# Side-chain swaps in a minibinder for MraZ

The target is the bacterial transcriptional regulator MraZ.

Target sequence: MFLGQYEHSIDEKGRLTIPAKYRELLSDGAFITEGFDQNLMVLTSSAFTTISDRVNRMSMTDPTVRELKRMMFGRANQAEIDKAGRMLIPAYLRESAQLKTNIVVVGMGDYFEIWSSENWEHQNQHTSDSEANSRRFAAFDLSVR

Starting binder sequence: MTPEELLVEFNEFLEDVKRDDTRRFWRIAFEEVRNIEAGGDPARQAEIDRKLAALIEEFREDLQAKARIERRIRAKIRAQQ

The predicted pose of the binder on its target:
Amino acid sequence: MFLGQYEHSIDEKGRLTIPAKYRELLSDGAFITEGFDQNLMVLTSSAFTTISDRVNRMSMTDPTVRELKRMMFGRANQAEIDKAGRMLIPAYLRESAQLKTNIVVVGMGDYFEIWSSENWEHQNQHTSDSEANSRRFAAFDLSVR
Amino acid sequence: MTPEELLVEFNEFLEDVKRDDTRRFWRIAFEEVRNIEAGGDPARQAEIDRKLAALIEEFREDLQAKARIERRIRAKIRAQQ
Repeated sequence: MFLGQYEHSIDEKGRLTIPAKYRELLSDGAFITEGFDQNLMVLTSSAFTTISDRVNRMSMTDPTVRELKRMMFGRANQAEIDKAGRMLIPAYLRESAQLKTNIVVVGMGDYFEIWSSENWEHQNQHTSDSEANSRRFAAFDLSVR
Repeated sequence: MTPEELLVEFNEFLEDVKRDDTRRFWRIAFEEVRNIEAGGDPARQAEIDRKLAALIEEFREDLQAKARIERRIRAKIRAQQ
């Protein structure tokens, strides 16, 4: 289970140190792709294989299915963790997530996210908007009654 | 608006559509992974299958619309040359 939040840096070759607790969870391999929120997500091989098996059973004669496969597989990369515990992030994924030197790694339970520190900072400020939170809490109060 | 400017704006819209489609796909995909790991509830699986089928059909309609709109814009660009 991927837990916690870790501040790290990415080196000039695009390598990011993976939290030691995460390395055992990735012992059978990892896949990296674009995330939900201008970030990246890293999946276990088991999860990625399950999803891949479903998509690969869809009809290849359907142009829509072929475009989906290009989006899914063409933007994903098998991630390798070296002997020093670092994962190479391909340049096109670093560009997609606007990664710079300062990185935040965030556990999400069944996968983890890689953020630039700048984008992580903006996400936190947005989610801390007190008016939006006040409306959500008010709705919760009503639903309990 | 010039046809060249319209093509730029359309490409930005297409990138937004791609991001949305990708997010929707991965959300459903994670539902399936979790259902399989929990022992595979057939009722939940049927709901996941329905969601995926609906998403694929929506994506098909998007691709058809994309092709039509792109063709019109490029024809306008050619007409200026």

All structures and binding changes here are computed predictions, unconfirmed by measurement.

## The binder's two helices

The first candidate carries Arg60Tyr in binder helix 2, and its binding outlook is likely negative. Arginine forms a salt bridge with target Asp62, and both hydrogen-bonds to and rests against target Thr64. The tyrosine variant cannot be placed reliably, perhaps because a neutral ring cannot replace the charge pair. The starting design remains the baseline, the best design so far.

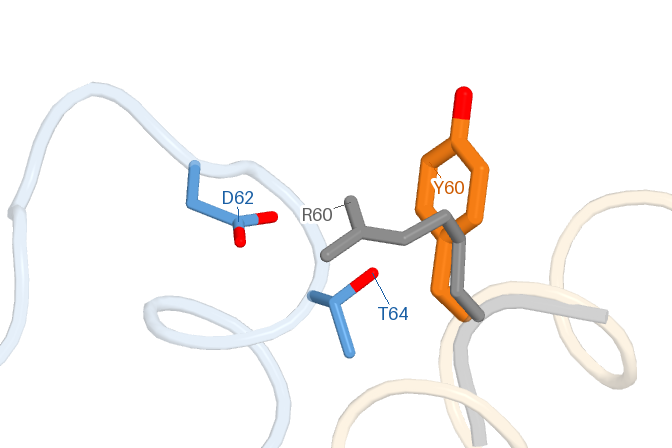
Arg60Tyr beside target Asp62 and Thr64, with the old side chain gray, the new one orange and target residues blue. The close-ups each come from a single predicted structure, whose polar contacts are dashed; some don't hold up in repeat predictions, and the text doesn't count them.

For binding to the target, Ala54Glu in helix 2 is predicted to be neutral. Neither side chain touches MraZ consistently. Contacts appear elsewhere, including a salt bridge from binder Arg68 to target Asp141, but bring no clear advantage, so alanine stays.

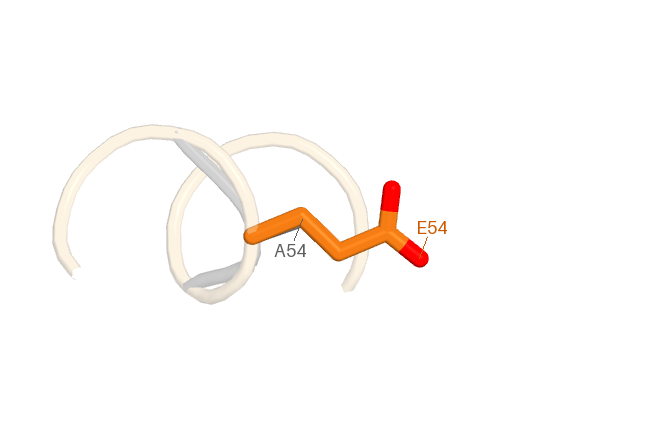
Ala54Glu, with no target residue close enough to be drawn.

If Val33Phe were made in helix 1, binding would probably be severely compromised. Valine fits against Ala47, Thr50 and Ile51 on a target helix, whereas the variant has no dependable bound arrangement. The site apparently lacks room for an aromatic ring, and valine is kept.

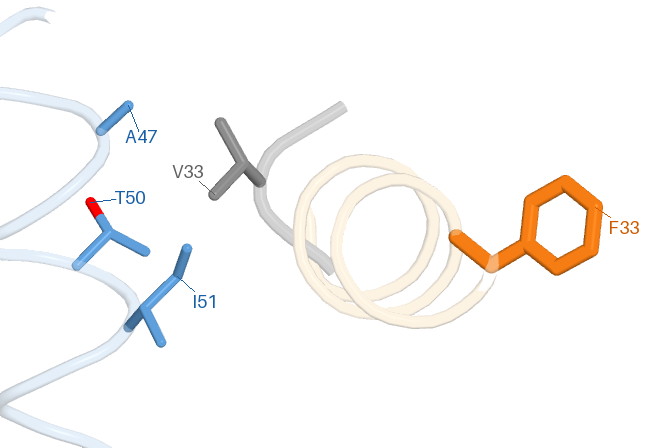
Val33Phe beside target Ala47, Thr50 and Ile51.

## The target's Phe137 patch and beyond

With Phe10Leu in helix 1, the predicted binding outlook is strongly positive. The phenylalanine has no stable partner in this baseline, while leucine nestles against target Phe137 and Phe140. Binder Leu6, Val17 and Lys18 also reach target Ser143, Arg136 and Glu67, respectively, although binder Phe25 leaves target Ile51 and binder Phe59 leaves target Met71. Covering the aromatic patch plausibly explains the gain, though that need not be unique to leucine. This candidate becomes the baseline.

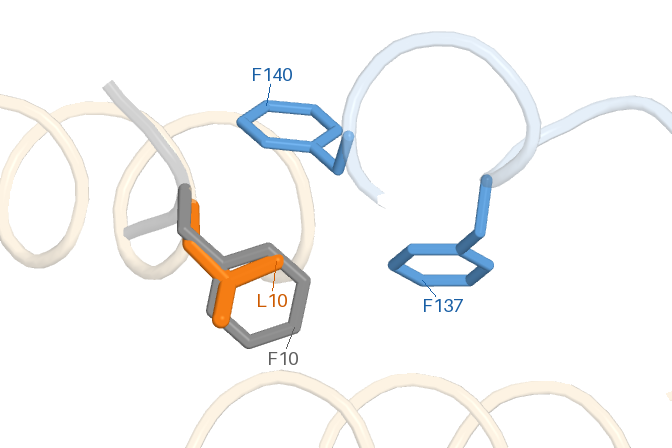
Phe10Leu beside target Phe137 and Phe140.

For binding, Glu58Leu in helix 2 is predicted to be highly detrimental. Glutamate lies against target Asn133, and with leucine the modelled complex becomes uncertain. The asparagine's amide probably prefers a polar neighbor to a hydrocarbon. The swap is dropped.

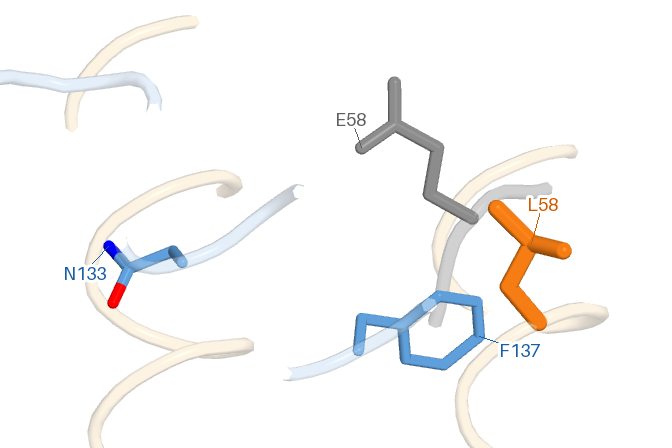
Glu58Leu beside target Asn133 and Phe137.

If Ile28Val were made in helix 1, binding would probably be improved. Neither residue holds a contact with MraZ. Elsewhere, binder Ile56 meets target Met58, while target Arg136 loses its packing with binder Val17, its salt bridge with binder Asp21 and its proximity to the like-charged binder Arg24. These mixed changes do not clearly explain the result. Val28 joins Leu10 in the baseline.

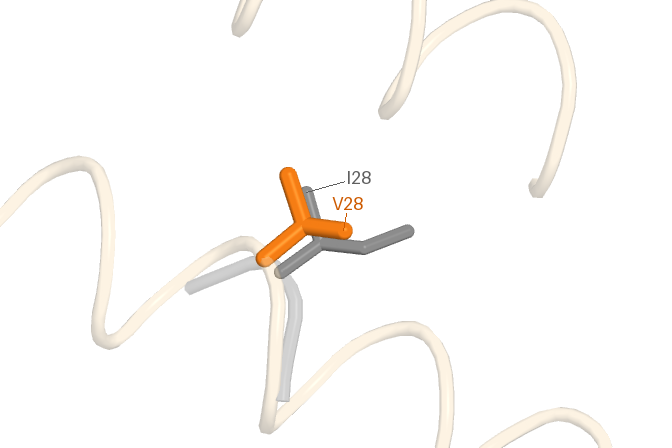
Ile28Val, with no target residue near enough to show.

## Around target Arg54

Asp49Phe in helix 2 has a strongly negative predicted binding outlook. Aspartate forms a salt bridge with target Arg54, and the variant finds no convincing placement. Exchanging a small counter-charge for a bulky, uncharged ring is the likely cause. Aspartate stays.

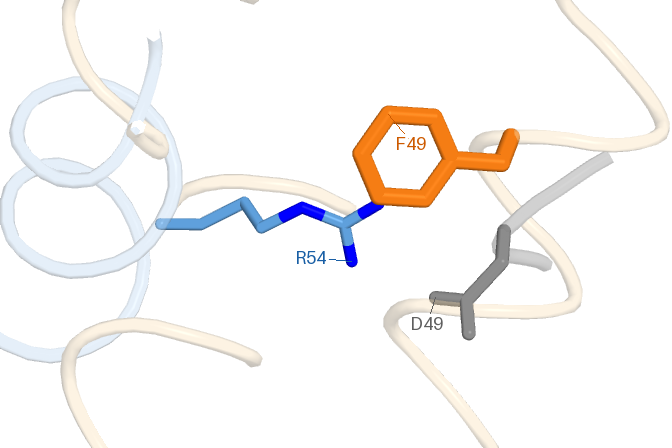
Asp49Phe beside target Arg54.

For binding, Glu32Lys in helix 1 is expected to be highly detrimental. Glutamate lies along the same target Arg54 and pairs with its charge, whereas lysine only grazes it. Binder Trp26 also loses target Leu43. The charge reversal presumably turns attraction into repulsion, so glutamate is retained.

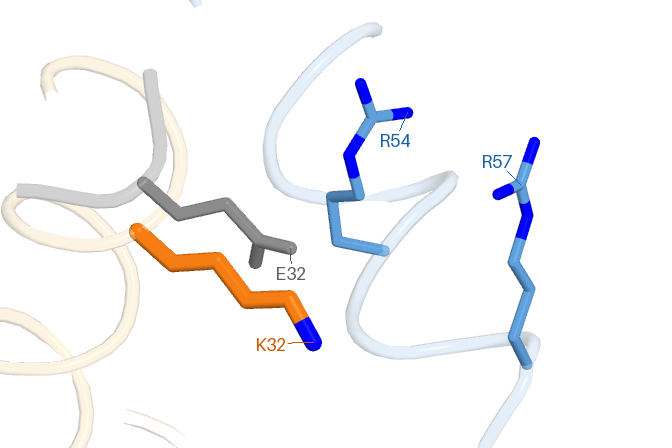
Glu32Lys beside target Arg54 and Arg57.

If Leu52Ile were made in helix 2, binding would probably be about the same. Both isomers lean on target Arg54, suggesting that either branching pattern suits its aliphatic stem. Binder Leu6 loses target Ser143 without evident cost. The baseline keeps leucine.

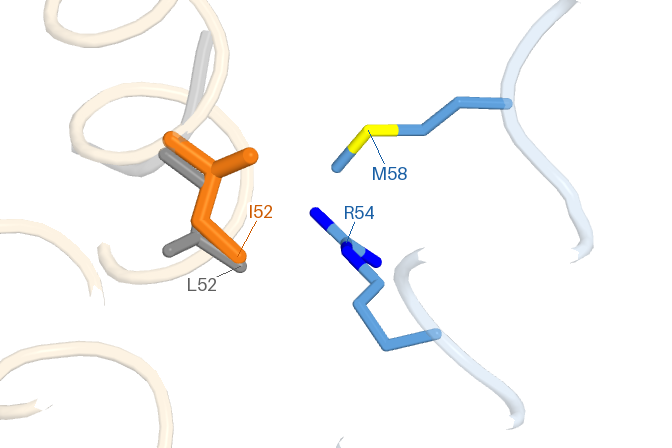
Leu52Ile beside target Arg54 and Met58.

## Binder helix 1 against target Met71 and Phe137

For Lys18Ile, the binding outlook is likely neutral. Lysine touches target Glu67 and Met71 and forms a salt bridge with the former, while isoleucine keeps only the methionine contact. Among other shifts, binder Glu9 and Phe13 leave target Phe140, binder Phe30 and Arg34 settle against target Asp110, and binder Phe59 regains target Met71. Gains and losses may cancel, and lysine remains.

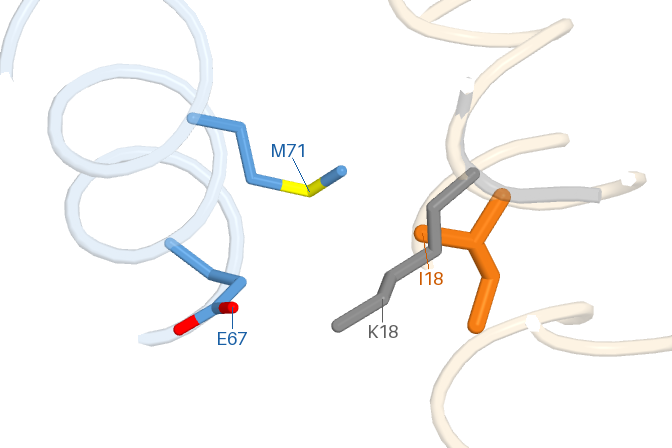
Lys18Ile beside target Glu67 and Met71.

For binding to the target, Leu14Ala is predicted to be beneficial. Leucine scarcely reaches target Phe137, yet the smaller alanine packs against it, possibly because the helix can now approach more closely. Binder Val17, Asp21 and Arg24 return to target Arg136, while losses include the salt bridge from binder Glu15 to target Arg75. Ala14 enters the baseline.

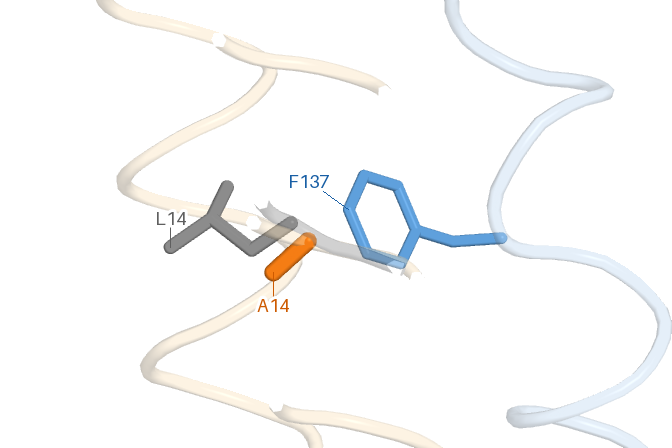
Leu14Ala beside target Phe137.

If the reverse swap Leu10Phe were made now, binding would probably be little changed. Like leucine, phenylalanine here contacts target Phe137 and Phe140, which it does not do in the starting design. Binder Ala14 loses target Phe137, and binder Asp16 gains a salt bridge with target Arg136. With Val28 and Ala14 present, either hydrophobic residue seems able to cover the patch, so a swap's effect can depend on its background. Leu10 stays.

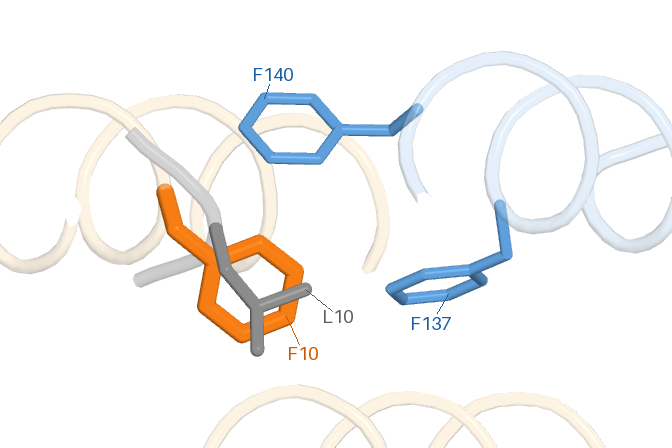
Leu10Phe beside target Phe137 and Phe140.

## From target Arg136 to the Phe36 loop

The binding outlook for Asp20Ser in helix 1 is likely neutral. Aspartate pairs with target Arg136 but also sits near the negative target Asp129, whereas serine merely brushes target Asn133. Removing an attraction and a repulsion together may leave little net effect. The baseline is unchanged.

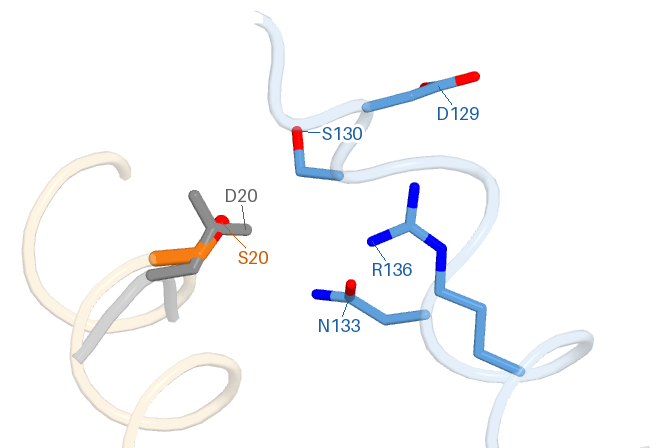
Asp20Ser beside target Asp129, Ser130, Asn133 and Arg136.

For binding, Phe13Leu in helix 1 is computed to be neutral. Both side chains cover target Arg136, Phe137 and Phe140, so an aromatic ring appears unnecessary. Nearby, binder Asp16 replaces binder Asp20 in a salt bridge with that arginine. Phenylalanine is retained.

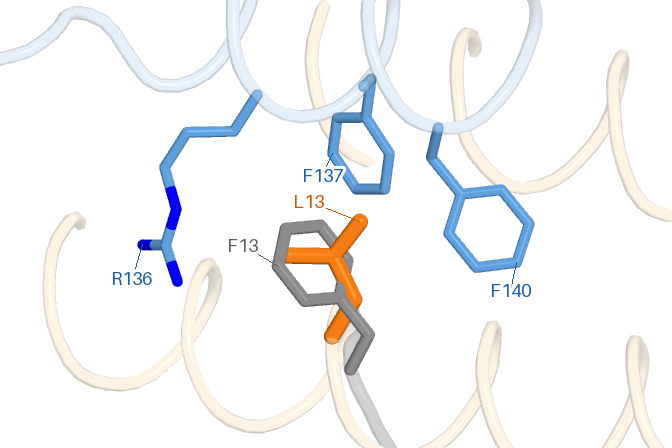
Phe13Leu beside target Arg136, Phe137 and Phe140.

If Arg24Lys were made in helix 1, binding would probably be essentially untouched. Arginine hydrogen-bonds to target Asn133 but lies near the positive target Arg136, while lysine makes no lasting contact. Relief from repulsion may offset the lost bond. The swap is not carried forward.

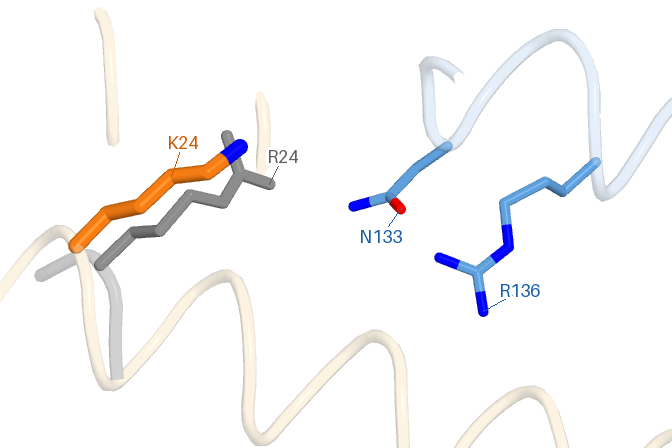
Arg24Lys beside target Asn133 and Arg136.

Arg27Tyr in helix 1 has a likely neutral binding outlook. Arginine makes only glancing contact with target Asp129, whereas tyrosine rests on Phe36 in a target loop. Binder Glu58 meanwhile loses its hydrogen bond to target Asn133, which may balance the new aromatic packing. Arginine stays.

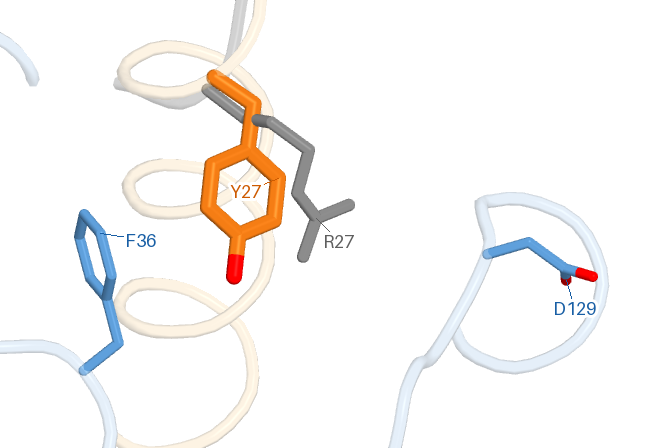
Arg27Tyr beside target Phe36 and Asp129.

For binding, Thr22Trp in helix 1 is predicted to be highly detrimental. Threonine sits against target Met71 and Met72. Tryptophan gives up the latter and extends to target Gly35, Phe36 and Met41, while binder Asp21 loses its salt bridge with target Arg136. Although the large ring touches more of MraZ, it may disturb the seating of the helix. Threonine is kept.

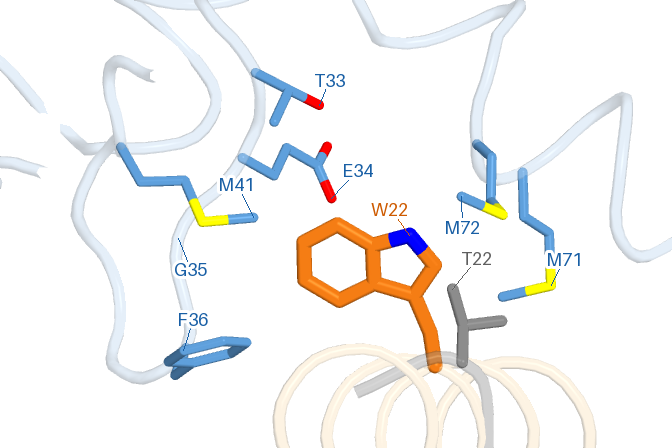
Thr22Trp among target residues including Gly35, Phe36, Met41, Met71 and Met72.

## The whole interface

The best design combines Phe10Leu, Leu14Ala and Ile28Val. It has a confidently modelled interface and is predicted to bind far better than the start.

Final binder sequence: MTPEELLVELNEFAEDVKRDDTRRFWRVAFEEVRNIEAGGDPARQAEIDRKLAALIEEFREDLQAKARIERRIRAKIRAQQ

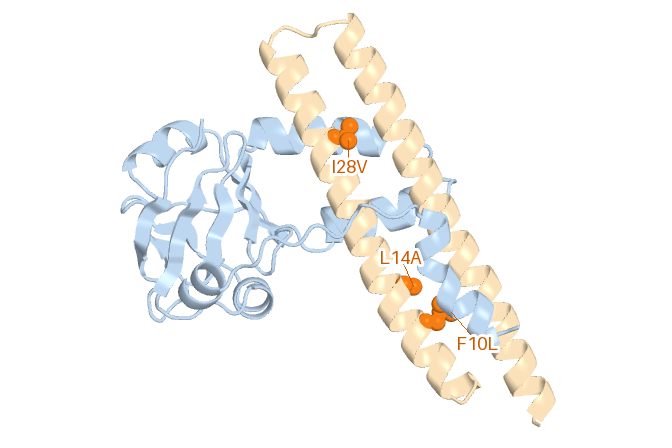
The final complex, with the target pale blue, the binder pale orange and side chains that differ from the start as orange spheres.

The predictions favor hydrophobic coverage of two target surfaces. At target Phe137 and Phe140, binder position 14 does better with alanine than leucine, and positions 10 and 13 each accept leucine or phenylalanine in the final background. In the starting background, leucine is much preferred at 10. On the surface spanning target Phe36, Ile51 and Met72, binder Phe25, Trp26 and Phe30 supply aromatic packing, though no swap tests them. Beside them, compact side chains are favored at binder positions 22 and 33, and valine is preferred to isoleucine at 28 without direct contact.

The predictions also favor matched polar partners: acidic binder residues at 32 and 49 for target Arg54, arginine at 60 for target Asp62 and Thr64, and glutamate at 58 for target Asn133. Binder positions 18, 20, 24, 27, 52 and 54 tolerate the swaps tried. The changes to avoid, on these predictions, are reversing the charge at 32, replacing the other polar partners with hydrophobic or aromatic groups, and placing large rings at 22 or 33.